Client: The target is a bacterial thioredoxin-like fold domain-containing protein: MVKVEVFSSPGCGKCAQAKNMLKTIVEEMGQGRITWRDVNILEEMDYAVELGVMSSPAIAIDGKLAFSSLPSPDKLRTELGKRLV

The starting nanobody, numbered sequentially, is: EVKLVESGGGLVQPGGSLRLSCAASGRVSSILDMGWYRQTPGKQRDLVAGITSGGRIKYGDSVKGRFTISRDNTKNTVYLQMNSLKPEDTAVYYCAALVPDPAEGIDRIYWGQGTQVTVSS

Modelled complex:
Amino acid sequence: MVKVEVFSSPGCGKCAQAKNMLKTIVEEMGQGRITWRDVNILEEMDYAVELGVMSSPAIAIDGKLAFSSLPSPDKLRTELGKRLV
Amino acid sequence: EVKLVESGGGLVQPGGSLRLSCAASGRVSSILDMGWYRQTPGKQRDLVAGITSGGRIKYGDSVKGRFTISRDNTKNTVYLQMNSLKPEDTAVYYCAALVPDPAEGIDRIYWGQGTQVTVSS
């Protein structure tokens, strides 16, 4: 089971784009093997600080910061594929 | 570089009021979200109140009905009106802001240095 967490804030216009991209990839690749959580940075700032999140949007995989900005779709697929093998 | 400067902290009796201010300065073209967080020794920073650029507000459960967050976008300043203060509100209060960095394609999180609020008789 791969845990994906997308860190975003309510005022971040591009966060919706990151969430949509991630959902599409999760639907295509996960088939019940990926858990997904949308993390509101304003509400969970202590967790964001713990993981070293200093920007939005950001993506953590299995409790570790994986992307501090939007990855390309190919990079995200590659990183998730490593964990699903 | 963006700087956040908090002010308005201090010592107050239980039941009293304080007003915190946090002003952003430096290379600031816009600010998305701003918020207040507090920390007591040995504990993590907890949300007190957050406010988006569009005016959406969130309060921590322990401060609802007593604290009011507001912002003045023309001054890049966020305020926290704290009423009916309790000893449990004693903490260092930190301001945070989410500021766009279009050159890097991200929004950065900035923190102030904190202001002490002490509620004691």
């Amino acid at each position: 089971m791969v845990k994906v967490e997308v860190f975003s804030s309510p005022g971040c216009g591009k966060c919706a784009q990151a969430k949509n991209m991630l959902k599409t990839i999760v639907e295509e690749m996960g088939q019940g093997r990926i858990t997904w959580r949308d993390v509101n940075i304003l509400e969970e700032m202590d967790y964001a600080v713990e993981l070293g999140v200093m920007s939005s949007p950001a993506i953590a995989i299995d409790g570790k910061l994986a992307f501090s900005s939007l990855p390309s779709p190919d990079k995200l697929r590659t990183e998730l594929g490593k964990r699903l093998v | 570089e963006v700087k956040l400067v908090e002010s308005g902290g201090g010592l107050v009796q239980p039941g009293g009021s304080l007003r915190l201010s946090c002003a952003a300065s430096g290379r600031v073209s816009s600010i998305l979200d701003m918020g207040w967080y507090r920390q007591t020794p040995g504990k993590q920073r907890d949300l007190v109140a957050g406010i988006t650029s569009g005016g959406r507000i969130k309060y921590g459960d322990s401060v609802k009905g007593r604290f009011t967050i507001s912002r003045d976008n023309t001054k890049n300043t966020v305020y926290l009106q704290m009423n009916s203060l309790k000893p449990e509100d004693t903490a260092v209060y930190y301001c945070a802001a989410l500021v766009p960095d279009p050159a890097e394609g991200i929004d950065r999180i900035y923190w102030g240095q904190g202001t002490q609020v002490t509620v004691s008789s």

Consultant: All structures and outcomes here are model predictions, so experiments might show something different.

Client: How does predicted affinity change with R108Y in the binder?

Consultant: It falls. The binder's R108 only grazes target M54 and S55, and the mutant has no reliable pose, so the contacts leave the loss unexplained. The starting design stays.

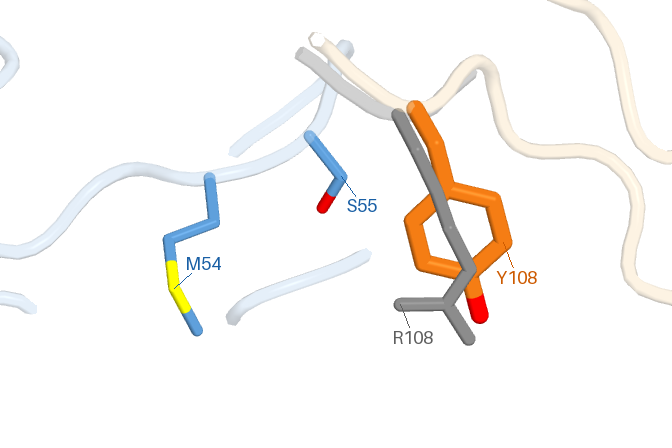
R108Y beside target M54 and S55, with the old side chain gray, the new one orange and target residues blue. Throughout, dashed lines are the polar contacts of just the one model drawn; the discussion ignores those that don't recur across predictions.

Client: Does L32I/D107I reduce affinity?

Consultant: Yes, predicted affinity decreases. Originally, binder L32 brushes target G11, and D107 in CDR3 shares a backbone hydrogen bond with target S56. The mutant cannot be placed confidently, and either substitution could be responsible.

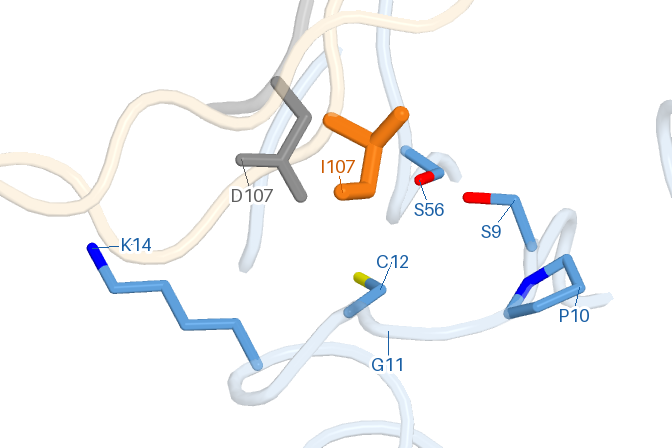
D107I near target S9, P10 and S56.

Client: True or false: G105D/D107N/R108I costs some binding.

Consultant: False; predicted binding improves greatly, making this the best design so far. Where binder G105 skimmed target K14, D105 packs against target G13 and hydrogen-bonds to the G13 and K14 backbones. Binder N107 keeps the bond to target S56 and adds bonds to S9 and the P10 backbone, plausibly because an amide can donate hydrogen bonds. Binder I108 remains peripheral. Target K14 also gains a salt bridge with binder E104 and packing from I106. No substitution can take sole credit.

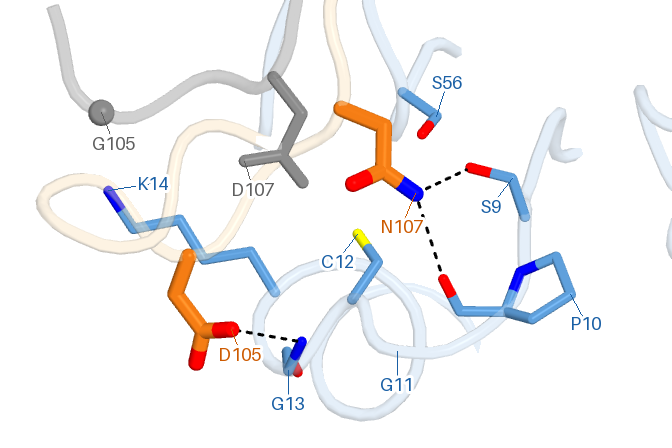
D107N and G105D with target S9, P10, G13, K14 and S56.

Client: Would adding L32I/D33V/I106S strengthen the grip?

Consultant: No, the predicted grip weakens sharply, with no dependable pose. Binder L32 and D33 in CDR1 touch the target only lightly, whereas I106 rests against target K14. Serine may forfeit that packing, though its effect is not isolated.

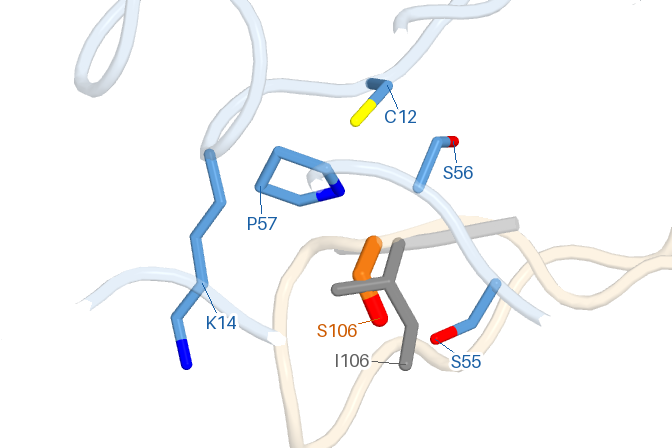
I106S near target C12, K14 and S56.

Client: With I106Q alone, how would the binder fare against the best design so far?

Consultant: It is predicted to fare far worse, and no convincing pose emerges. Polar glutamine probably cannot replace isoleucine against target K14, whose side chain has a long hydrocarbon stretch.

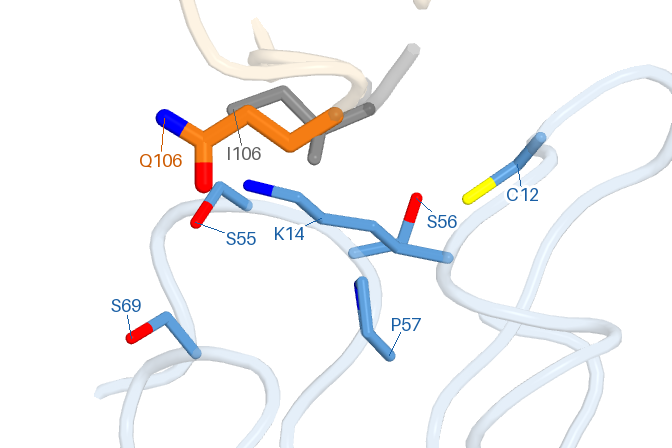
I106Q near target K14, S55 and S56.

Client: What would you expect D33N to do to binding?

Consultant: I expect it to strengthen binding, and it is carried forward. Binder D33 only brushes target L42 and M45, while N33 packs against M45. Removing a charge beside these hydrophobic residues plausibly helps. Binder R56 also gains a salt bridge with target E43.

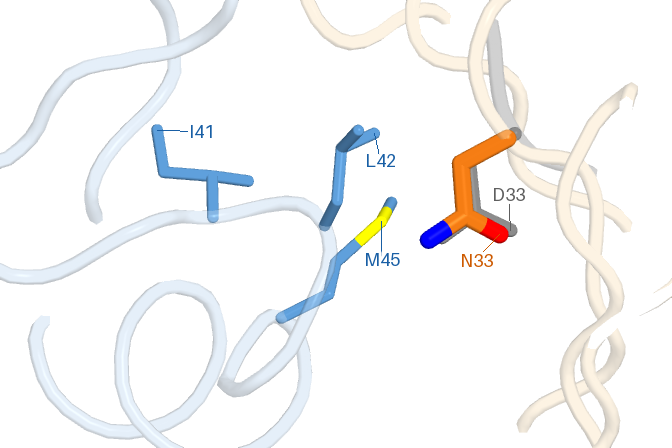
D33N beside target I41, L42 and M45.

Client: Describe the change in predicted affinity with L98M/D105V.

Consultant: It falls steeply, leaving no trustworthy pose. Binder L98 had packed against target I41, and D105 had hydrogen-bonded to the target's G13 backbone. Valine's side chain cannot make that bond, but methionine may contribute to the loss too.

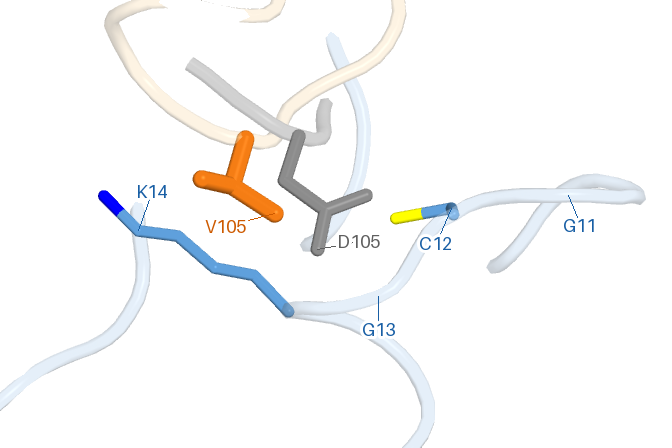
D105V beside target G13 and K14.

Client: Does L98G/I109Y reduce affinity?

Consultant: Yes, predicted affinity drops greatly. Beforehand, binder L98 contacts target I41, and binder I109 lies against target M45 and M54. The mutant's placement is uncertain; glycine may leave a gap, or tyrosine may crowd this hydrophobic patch.

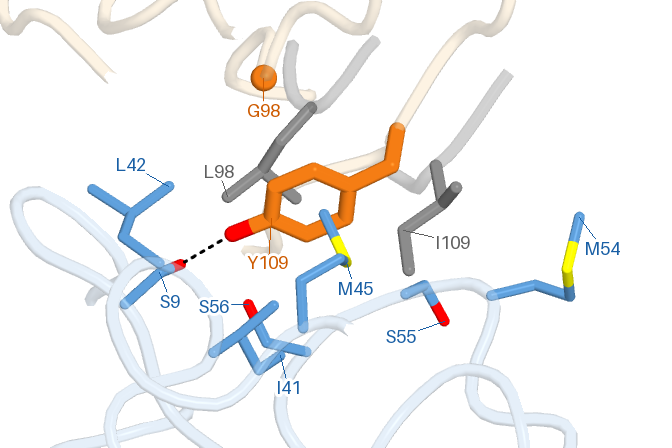
I109Y and L98G with target I41, M45 and M54.

Client: True or false: K58N costs some binding.

Consultant: True, much predicted binding is lost. K58 in CDR2 forms a salt bridge with target D46, whereas the shorter, neutral asparagine makes no lasting contact. Binder L47 and L98 also lose packing. The charge pair probably anchors this side of the interface.

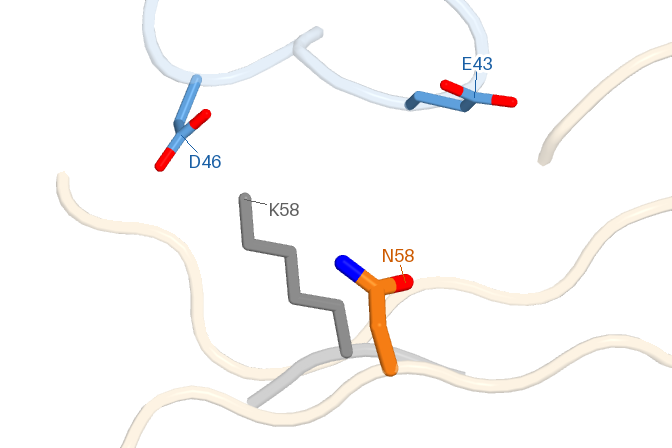
K58N near target E43 and D46.

Client: Would L32E strengthen the grip?

Consultant: No, the modelled grip is far weaker. Leucine lightly touches target P10 and L42, and glutamate grazes only L42. Binder D105 and N107 also lose bonds to the backbones of target G13 and P10, respectively. A charge near these nonpolar side chains may unsettle CDR3.

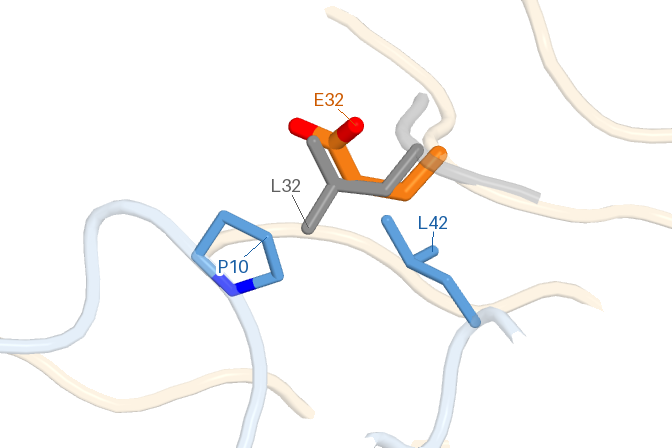
L32E near target P10 and L42.

Client: How would R56T/E104Y/N107V compare with the best design so far?

Consultant: Far worse, by prediction. Binder R56 and E104 give up salt bridges to target E43 and K14, and neither replacement holds a contact. Binder V107 retains the backbone bond to target S56 but loses those to S9 and P10. Any of these losses could matter.

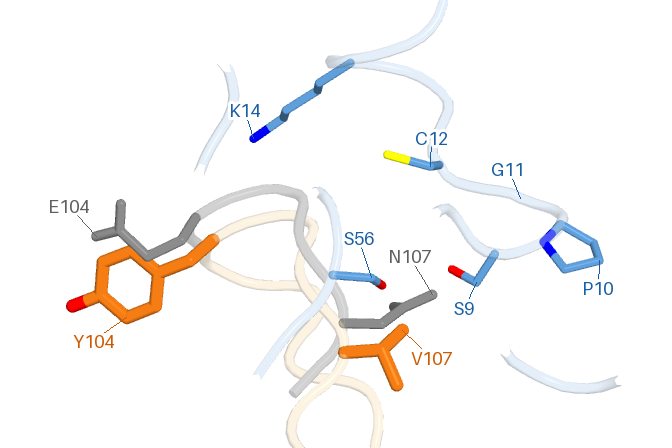
N107V and E104Y with target S9, P10, K14 and S56.

Client: What would you expect from I106H?

Consultant: Much weaker predicted binding. Isoleucine's packing against target K14 disappears, and histidine merely skims target C12, S56 and P57. Together with the glutamine result, this suggests the site prefers an aliphatic side chain.

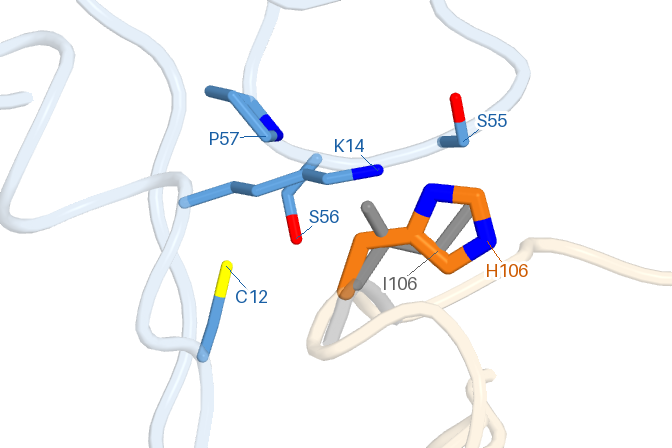
I106H near target C12, K14, S56 and P57.

Client: How does predicted affinity respond to V99I/N107S?

Consultant: It rises, and both substitutions are kept. Binder position 99 has no stable target contact before or after. Binder S107 loses the bond to target P10, keeps those to S9 and S56, and adds another to S56 through its own backbone. Binder L32 and T52 now pack against target L42, and binder I106 against target S56. The smaller serine may allow a closer fit, though V99I could help indirectly.

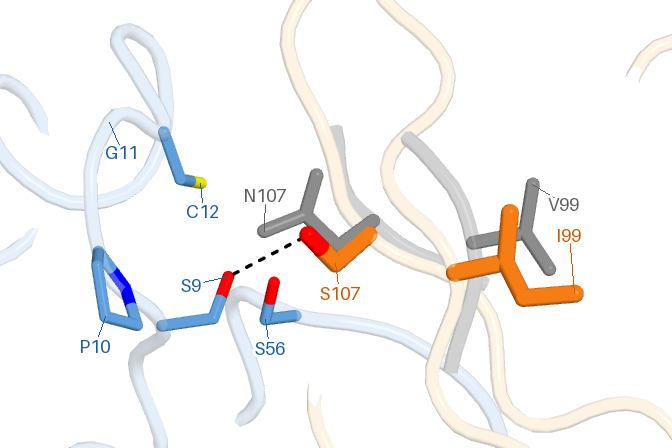
N107S and V99I with target S9, P10 and S56.

Client: Does I109V reduce affinity?

Consultant: Yes, computed affinity decreases. Both residues pack against target M54 and bond to its backbone, so the contacts offer no clear explanation. Valine may simply fill the space less well.

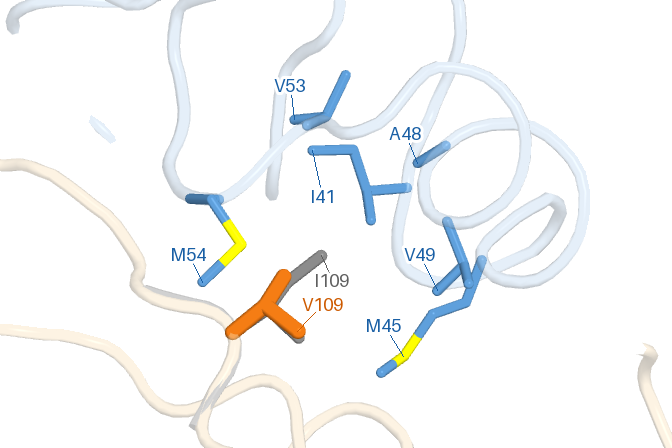
I109V near target M45, V49 and M54.

Client: True or false: S53G/R56N costs some binding.

Consultant: True, predicted binding declines. In CDR2, S53's light touch on target L42 and R56's salt bridge to target E43 both vanish, and binder T52 stops packing against L42. The salt bridge is a likely factor, but glycine could also loosen the loop.

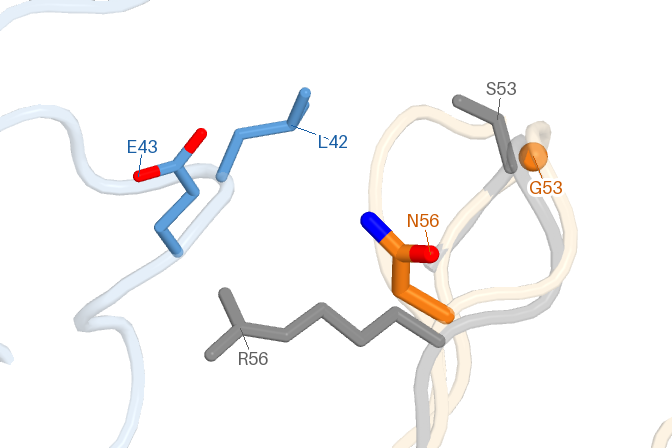
R56N and S53G beside target L42 and E43.

Client: Would A97V/L98I/D105E strengthen the grip?

Consultant: No, the predicted grip weakens greatly. Binder I98 reaches target L42 and M45 as well as I41, but V97 loses alanine's faint contact with target M45. Binder E105 makes backbone bonds to target G13 and K14 yet lacks aspartate's side-chain bond to G13, perhaps because it is too long. Binder N33, T52 and I106 also lose packing. The substitutions' effects cannot be separated.

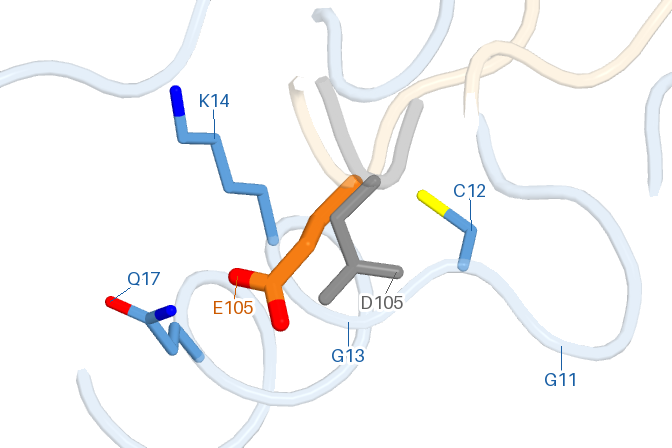
D105E beside target G13, K14 and Q17.

Client: Which design is best overall?

Consultant: The one carrying D33N/V99I/G105D/D107S/R108I, which has a confidently modelled interface and is predicted to bind far better than the start: EVKLVESGGGLVQPGGSLRLSCAASGRVSSILNMGWYRQTPGKQRDLVAGITSGGRIKYGDSVKGRFTISRDNTKNTVYLQMNSLKPEDTAVYYCAALIPDPAEDISIIYWGQGTQVTVSS

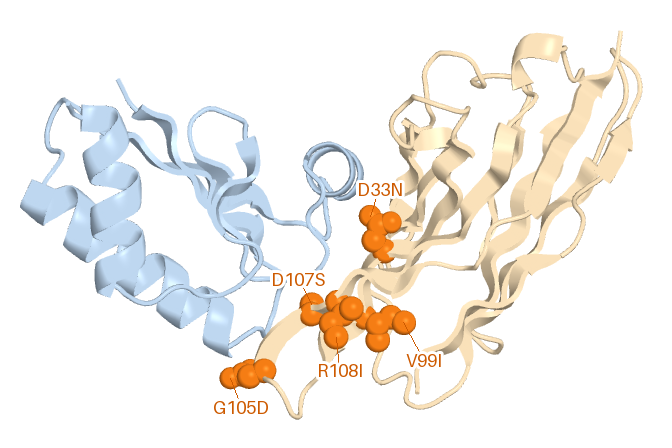
The final complex, with the target pale blue, the binder pale orange and side chains that differ from the start as orange spheres.

Client: What does this target want from a binder?

Consultant: The predictions favor a CDR3 that hydrogen-bonds to the target's loops, with aspartate at 105 facing target G13 and a small polar residue at 107 facing target S9 and S56, although both come from combined substitutions. They also favor isoleucine at binder positions 106 and 109, against target K14 and M54.

The target's hydrophobic I41, L42 and M45 appear to suit uncharged partners, here binder L32, N33, T52 and L98, while framework Y37 and W111 cover target V49. The target's acidic E43 and D46 pair with long, positive side chains at binder positions 56 and 58.

The predictions argue against negative charge at binder positions 32 and 33, polar replacements at 106, tyrosine at 108, trimming 109 to valine, and giving up the CDR2 salt bridges.